The target is a HIT domain-containing protein from Gammaproteobacteria.

Target sequence: MMSCSICQLTQKPNALFYRDDDIMIWHCADTTILGYLMIAPIRHIASYELLTGKELAQFSRLSQWTIRFLKNFDPAIEKIYMCSFNELTPHVHFHLFPRYDWMLDWPHIQDANNQIDAVKIFHHARENCIGPVDPQKINQLAEQFKRALSQENP

Starting minibinder sequence: MRRRRSRRRREDDEDFRKQRREVYEDIRVILNFIQLNGADGSEEAMEMLEEFEEATEEKYKDNPRMMEFVNKLIKMVRAAIEALD

Predicted structure:
């Protein structure tokens, strides 16, 4: 699947935070938000229910670990929004969106009851935080990620 | 008068959001290329960015709001390409 950008990443191990036979993790390319990670199976499948038992077990372990890593990386990250849409890229993938405390200051992120609306926060980020993170910051985060993972599960 | 200005501003804001989405789709190609190729692709990524700059300048030359948005985006992407080296 050379036309699939996620499949192309499987061929570029230096672009990844993590890779094994089943799962890969990488930083979102088109955001200014540091720590906005993605997780997906190596296999090009279009939907979550097509994961093998091995892939599902590994996905579950790595996503849990990654969310914990992100919260430890920056205390301003109060929540992780974990979501999967797959409308533009049919290779199933999950956003691990770091909801920072300062995102609560964004305009128009409340629902009709004046409560925090996570969908509006995510939408605002996708519409207004377009661009790259500084590659040096991404490389530093990737080094921290790899180091932390090797220490906990060598 | 006030009602008419409010409707006009909503239409302008909707146009701006639509135009940003179009620009975003184009820049995403460059950002994905940078992520895939790193430093080895920096020269080609800069060529892609220069083509994007020329196209957006021609398309939005009479639209100051879009030019401001596009110019900030180009500056960020150029800095990211230069940081690959």
């Amino acid at each position: 699947m050379m036309s699939c950008s996620i499949c192309q990443l499987t061929q570029k191990p230096n672009a990844l935070f993590y890779r094994d036979d089943d799962i890969m993790i990488w930083h979102c390319a088109d955001t200014t938000i540091l720590g906005y990670l993605m997780i997906a199976p190596i296999r090009h499948i279009a939907s979550y229910e097509l994961l093998t038992g091995k892939e599902l077990a590994q996905f579950s372990r790595l996503s849990q670990w990654t969310i914990r890593f992100l919260k430890n990386f920056d205390p301003a990250i109060e929540k992780i929004y974990m979501c999967s849409f797959n409308e533009l890229t049919p290779h199933v993938h999950f956003h691990l969106f770091p909801r920072y405390d300062w995102m609560l200051d964004w305009p128009h992120i409340q629902d009709a009851n004046n409560q925090i609306d996570a969908v509006k926060i995510f939408h605002h980020a996708r519409e207004n935080c377009i661009g790259p993170v500084d590659p040096q910051k991404i490389n530093q985060l990737a080094e921290q990620f790899k180091r932390a993972l090797s220490q906990e599960n060598p | 008068m006030r009602r008419r200005r409010s409707r006009r501003r909503r239409e302008d804001d909707e146009d701006f959001r639509k135009q940003r989405r179009e620009v975003y789709e184009d820049i995403r190609v460059i950002l994905n290329f940078i992520q895939l190729n790193g430093a080895d692709g920096s020269e080609e990524a800069m060529e892609m960015l220069e083509e994007f700059e020329e196209a957006t300048e021609e398309k939005y030359k009479d639209n100051p709001r879009m030019m401001e948005f596009v110019n900030k985006l180009i500056k960020m992407v150029r800095a990211a390409i230069e940081a690959l080296d």

All structures and effects on binding are computed rather than measured, reflecting how a predictive model judges each interface.

The first step puts tyrosine in place of Arg17 and glutamate in place of Leu36, both in binder helix 1. Predicted binding is far weaker than that of the starting design, which remains the parent sequence. Arg17 has no lasting contact, whereas Leu36 rests against target Gln8 and Leu9. The variant cannot be placed reliably, and neither change can be blamed alone.

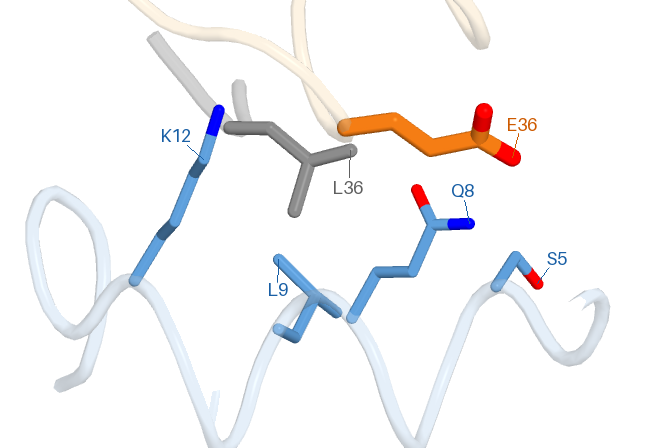
Glutamate in place of Leu36 near target Gln8 and Leu9, with the old side chain gray, the new one orange and target residues blue. Throughout, dashed lines are the polar contacts of just the one model drawn; the text follows the consensus of the predictions, so the two can differ.

With arginine in place of Tyr24 in helix 1, the binder ranks above the parent sequence in predicted binding. Tyr24 hydrogen-bonds to target Asp30 and Arg126 and lies against Asp30 and Ile130. Arginine instead bonds to the Arg126 backbone and lies along Arg126 and Ile130, a fit that apparently outweighs the nearby like charge. Binder Phe69 also gains contact with target Ile130, while binder Leu84 leaves target Pro135. The change is kept.

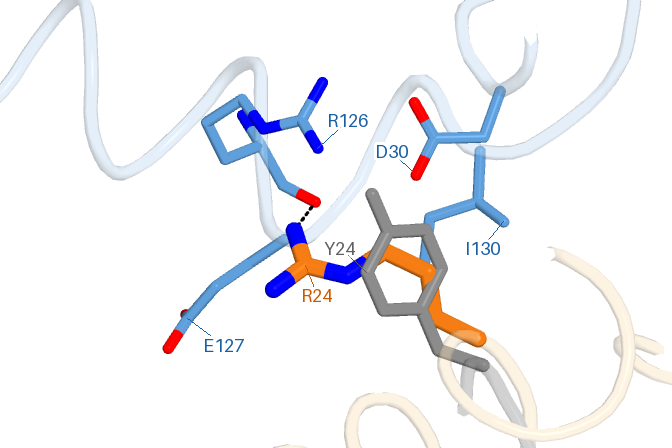
Arginine in place of Tyr24, with target Asp30, Arg126 and Ile130.

Glycine in place of Leu73, in helix 3, reads as a large loss in predicted affinity. Leu73 covers target Ile130, and without it no dependable binding arrangement emerges. Glycine removes a hydrophobic side chain and may also loosen the helix. Leu73 stays.

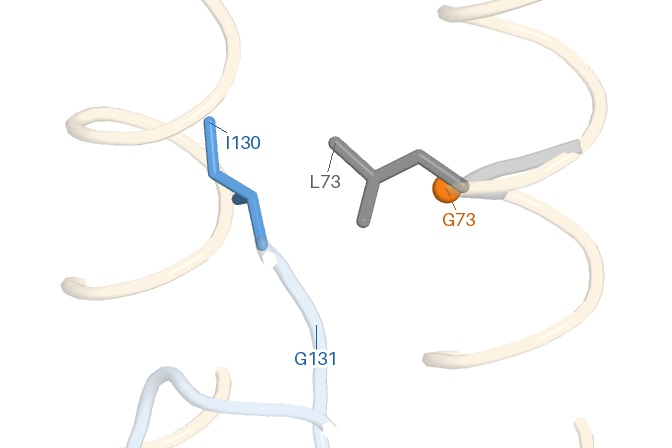
Glycine in place of Leu73, overlaid on the parent pose beside target Ile130 and Gly131.

Serine in place of Arg17 produces modelled binding about equal to that of the parent sequence. Both residues only graze target Glu127, which may explain the indifference, although binder Arg28 loses its packing against target Asp30. The change is not carried forward.

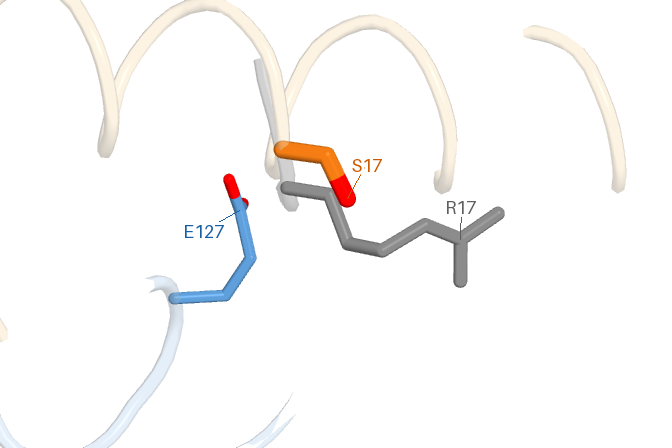
Serine in place of Arg17, beside target Glu127.

With glycine in place of Ala80 in helix 3, computed affinity comes out far behind. The alanine methyl group nestles against target Pro132 and Pro135, which glycine scarcely reaches. Binder Arg20 and Arg21 also lose bonds to target Glu127. Even this small nonpolar contact, or alanine's preference for helices, seems important, and Ala80 is retained.

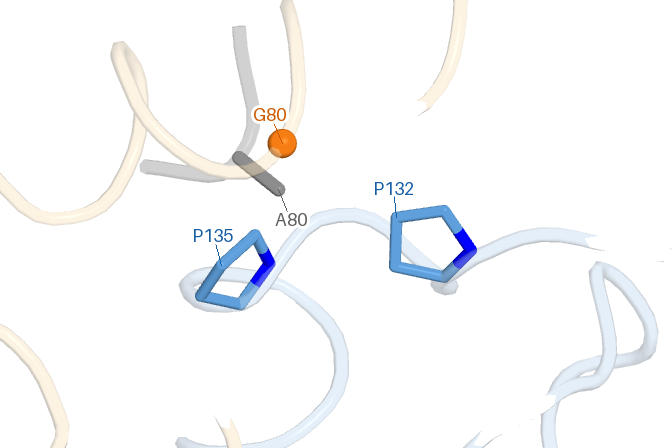
Glycine in place of Ala80, with target Pro132 and Pro135.

The next step combines alanine in place of Arg24 with isoleucine in place of Gln35, in helix 1, and predicted binding is much weaker. Ala24 still meets target Ile130 but gives up Arg126. Gln35 touches target Leu9 and Ala29 and hydrogen-bonds to the His27 backbone, whereas isoleucine keeps only Ala29. Losing hydrogen bonds at either site could be responsible, and both changes are dropped.

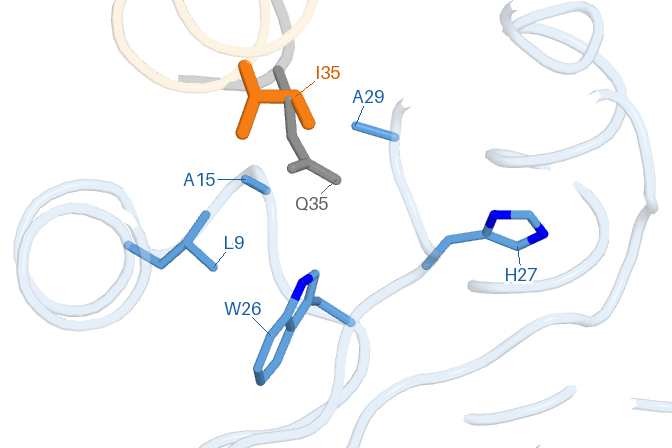
Isoleucine in place of Gln35, with target Leu9, His27 and Ala29.

Threonine in place of Met76 and methionine in place of Ala80 together rank far below the parent sequence in modelled binding. The original helix 3 residues contact target Thr32 and the Pro132/Pro135 pair, respectively. Methionine may crowd the prolines, but the variant's placement is too uncertain to tell. Neither change is kept.

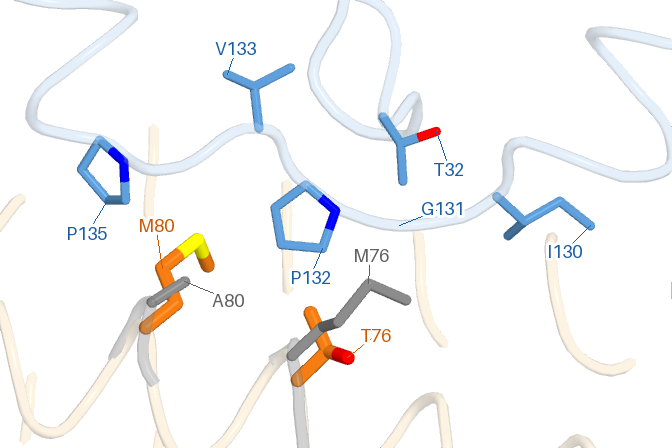
Threonine in place of Met76 and methionine in place of Ala80, with target Thr32, Pro132 and Pro135.

Methionine in place of Arg17, with glutamate in place of Asn37 in helix 1, gives an expected gain in affinity. Position 17 still only brushes target Glu127. Asn37 hardly reaches target Lys12, but glutamate forms a salt bridge with it, a plausible though unisolated source of the gain. Binder Arg20 and Arg24 acquire salt bridges to target Glu127 and Asp30, respectively, while binder Arg21 loses its bridge to Glu127. This variant becomes the parent sequence.

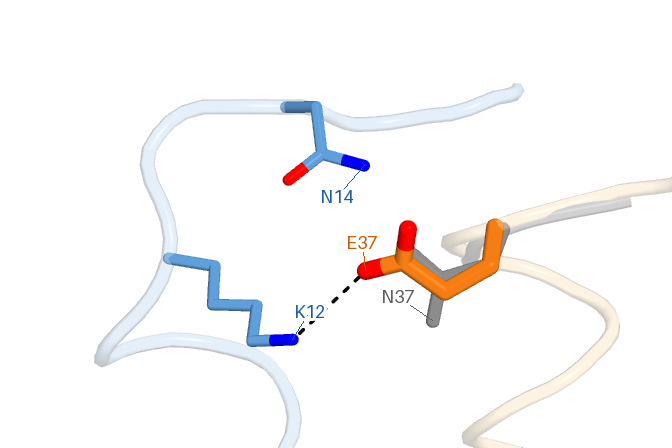
Glutamate in place of Asn37 near target Lys12 and Asn14, with the earlier binder overlaid on the new pose.

Phenylalanine in place of Leu31, in helix 1, produces far looser predicted binding. Leucine fits against target Ala29 and Pro132, where a rigid aromatic ring may be too bulky, although the variant yields no trustworthy complex to inspect. Leu31 stays.

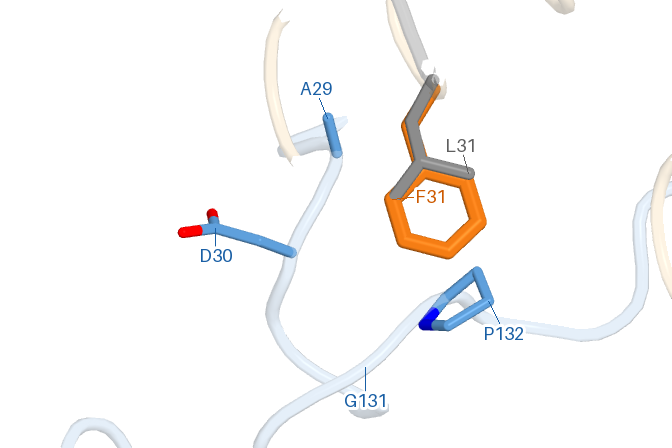
Phenylalanine in place of Leu31, overlaid on the parent pose beside target Ala29 and Pro132.

With serine in place of Met17, lysine in place of Arg20 and arginine in place of Leu36, computed affinity comes out ahead. Ser17 now hydrogen-bonds to target Glu127. Lys20 preserves its predecessor's salt bridge and backbone bond to Glu127, adding packing there and a hydrogen bond to target Asn128. Leu36 touches target Leu9 and makes a backbone bond with Asn14, whereas Arg36 stretches across target Gln8, Leu9 and Lys12 and hydrogen-bonds to Gln8. The contributions cannot be separated, and all three changes enter the parent sequence.

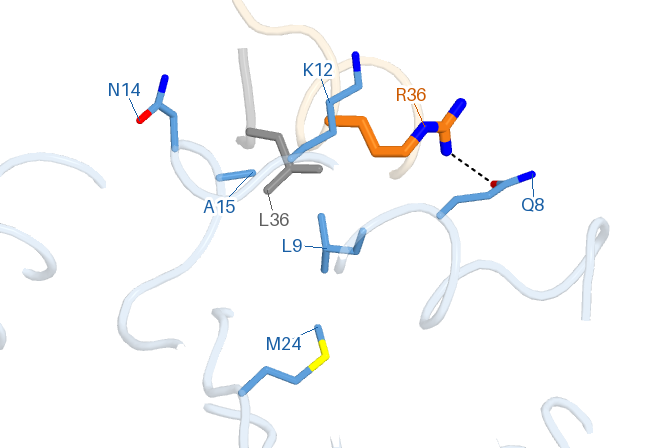
Arginine in place of Leu36, with target Gln8, Leu9 and Lys12.

The next variant has tyrosine in place of Arg24, valine in place of Ile27 and glutamine in place of Leu31, all in helix 1. Its predicted binding is far weaker, and it is set aside. Ile27 only skims target Ile130, but Arg24 forms a salt bridge with target Asp30, and Leu31 covers target Ala29, Asp30, Gly131 and Pro132. Loss of charge or nonpolar packing could matter, though no reliable arrangement shows which.

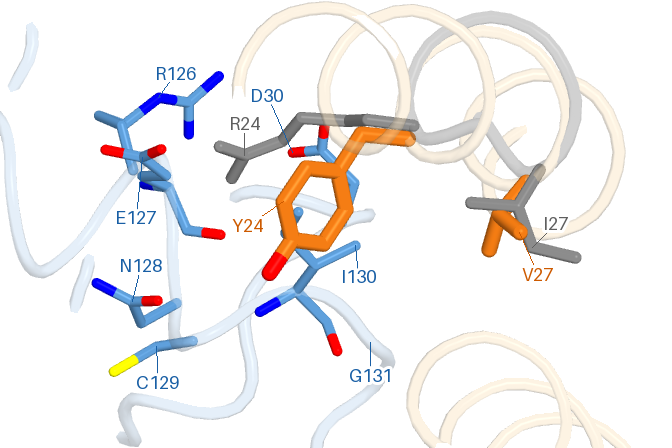
Tyrosine in place of Arg24 and valine in place of Ile27, overlaid on the parent pose near target Asp30, Arg126 and Ile130.

Valine in place of Arg24, histidine in place of Phe69 and threonine in place of Ala80 jointly rank far lower in computed binding. Val24 keeps target Ile130 but loses Asp30 and Arg126. In helix 3, His69 lacks phenylalanine's contact with target Ile130, and Thr80 retains target Pro132 without Pro135. New contacts from binder Arg21 and Arg28 apparently do not compensate. The parent sequence stands.

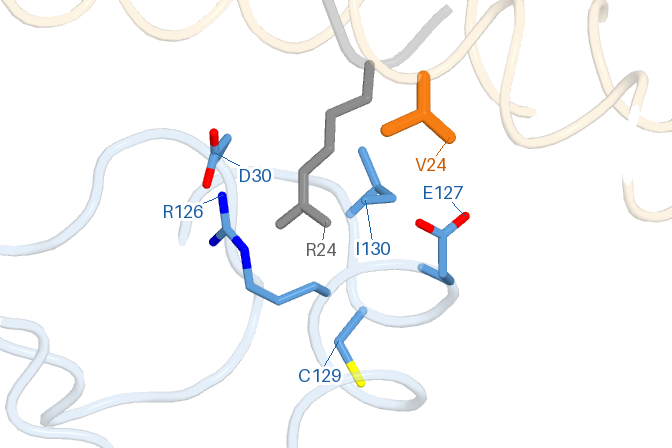
Valine in place of Arg24, with target Asp30, Arg126 and Ile130.

Isoleucine in place of both Arg36 and Met76 reads as a large loss in expected affinity. Ile36 still touches target Gln8, Leu9 and Lys12 but lacks the hydrogen bond to Gln8, and position 76 trades target Thr32 for Ile130. Binder Ser17 and Lys20 also lose hydrogen bonds. Either change could be responsible, and neither is adopted.

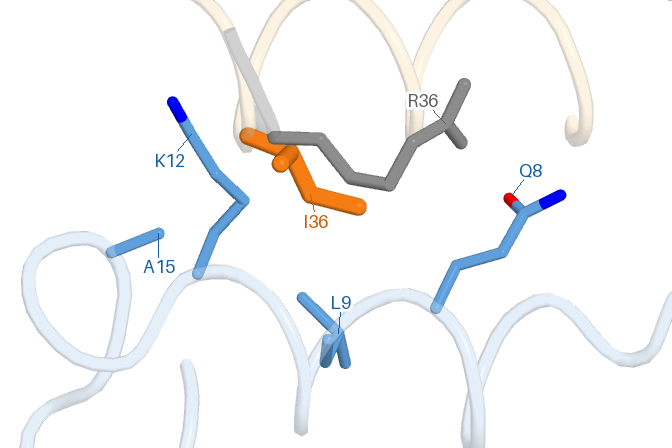
Isoleucine in place of Arg36, with target Gln8, Leu9 and Lys12.

Methionine in place of Ser17, tyrosine in place of Gln35 and glycine in place of Ala80 produce much looser modelled binding. Tyr35 keeps glutamine's contacts and spreads onto target Ala15, Trp26, Ala29 and Ile138. However, Met17 loses the bond to target Glu127, and Gly80 grazes target Pro132 and misses Pro135. Glycine here was unfavorable on its own, so it may mask any benefit from tyrosine. All three changes are discarded.

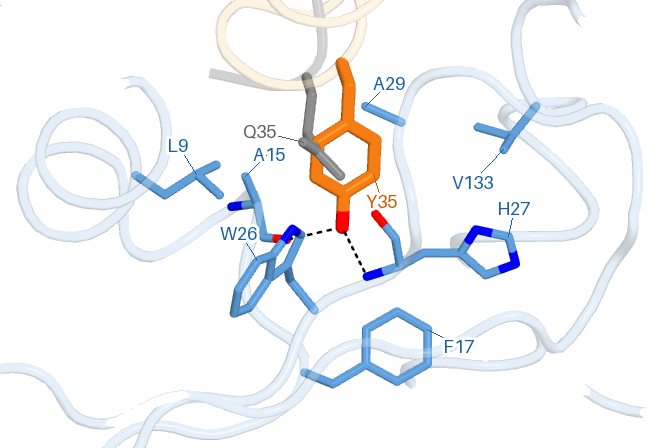
Tyrosine in place of Gln35, with target Leu9, Ala15, Trp26 and His27.

With asparagine in place of Arg36, predicted affinity falls far behind that of the parent sequence. Asparagine still hydrogen-bonds to target Gln8 but no longer lies across Gln8, Leu9 and Lys12. This suggests that arginine's long chain supplies packing for which a short polar group cannot substitute. Arg36 stays.

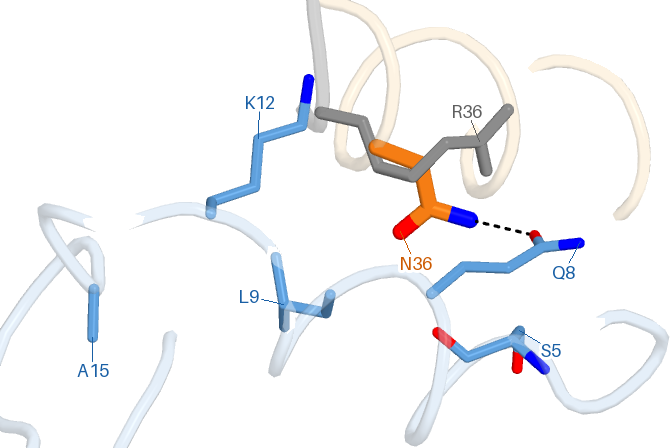
Asparagine in place of Arg36, with target Gln8, Leu9 and Lys12.

Phenylalanine in place of Leu31 is assessed again, now in the current parent sequence, and computed binding is far weaker. The ring meets the same target residues as leucine, Ala29, Asp30, Gly131 and Pro132, so local contacts do not explain the result. Its bulk may shift helix 1, since binder Ser17 and Lys20 lose hydrogen bonds to target Glu127 and Asn128, respectively. Leucine is retained.

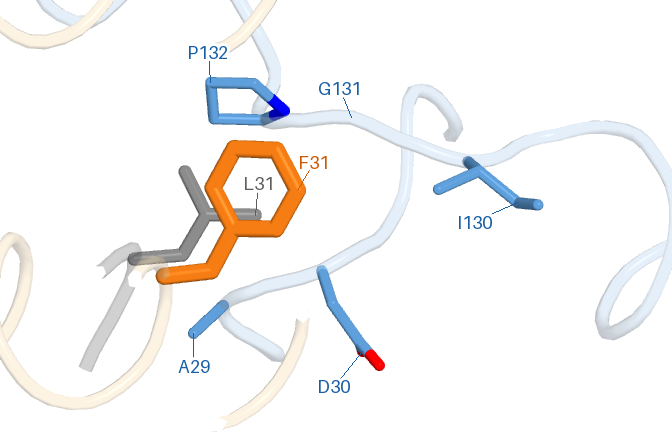
Phenylalanine in place of Leu31, with target Ala29, Asp30, Gly131 and Pro132.

The best design overall differs from the start by Ser17, Lys20, Arg24, Arg36 and Glu37. Its interface is modelled with confidence, and its predicted binding is far better than that of the starting design.

Final sequence: MRRRRSRRRREDDEDFSKQKREVREDIRVILNFIQREGADGSEEAMEMLEEFEEATEEKYKDNPRMMEFVNKLIKMVRAAIEALD

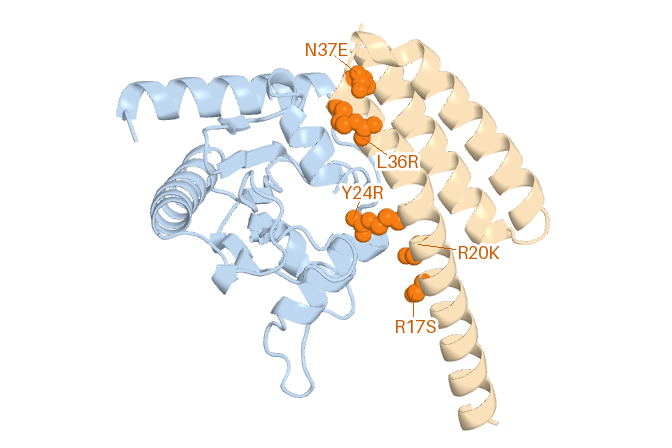
The final complex, with the target pale blue, the binder pale orange and side chains that differ from the start as orange spheres.

The predictions favor a binder whose helix 1 combines polar bonds with close packing. Long, positive side chains at binder positions 20, 24 and 28 complement target Glu127 and Asp30, while position 17 appears more tolerant. Leucine suits position 31, and glutamine at 35 bonds to the target's His27 backbone. Arginine at 36 offers both reach and hydrogen bonding around target Gln8, and glutamate at 37 pairs with target Lys12.

On helix 3, the predictions favor nonpolar residues: Phe69 and Leu73 against target Ile130, Met76 against target Thr32, and Val77, Ala80, Ala83 and Leu84 over target Pro132 and Pro135. The clearest things to avoid are glycine at binder position 73 or 80, phenylalanine at 31 and a short polar residue such as asparagine at 36. Larger residues at 80 and small nonpolar ones at 24 also look unfavorable, although they appear only alongside other changes.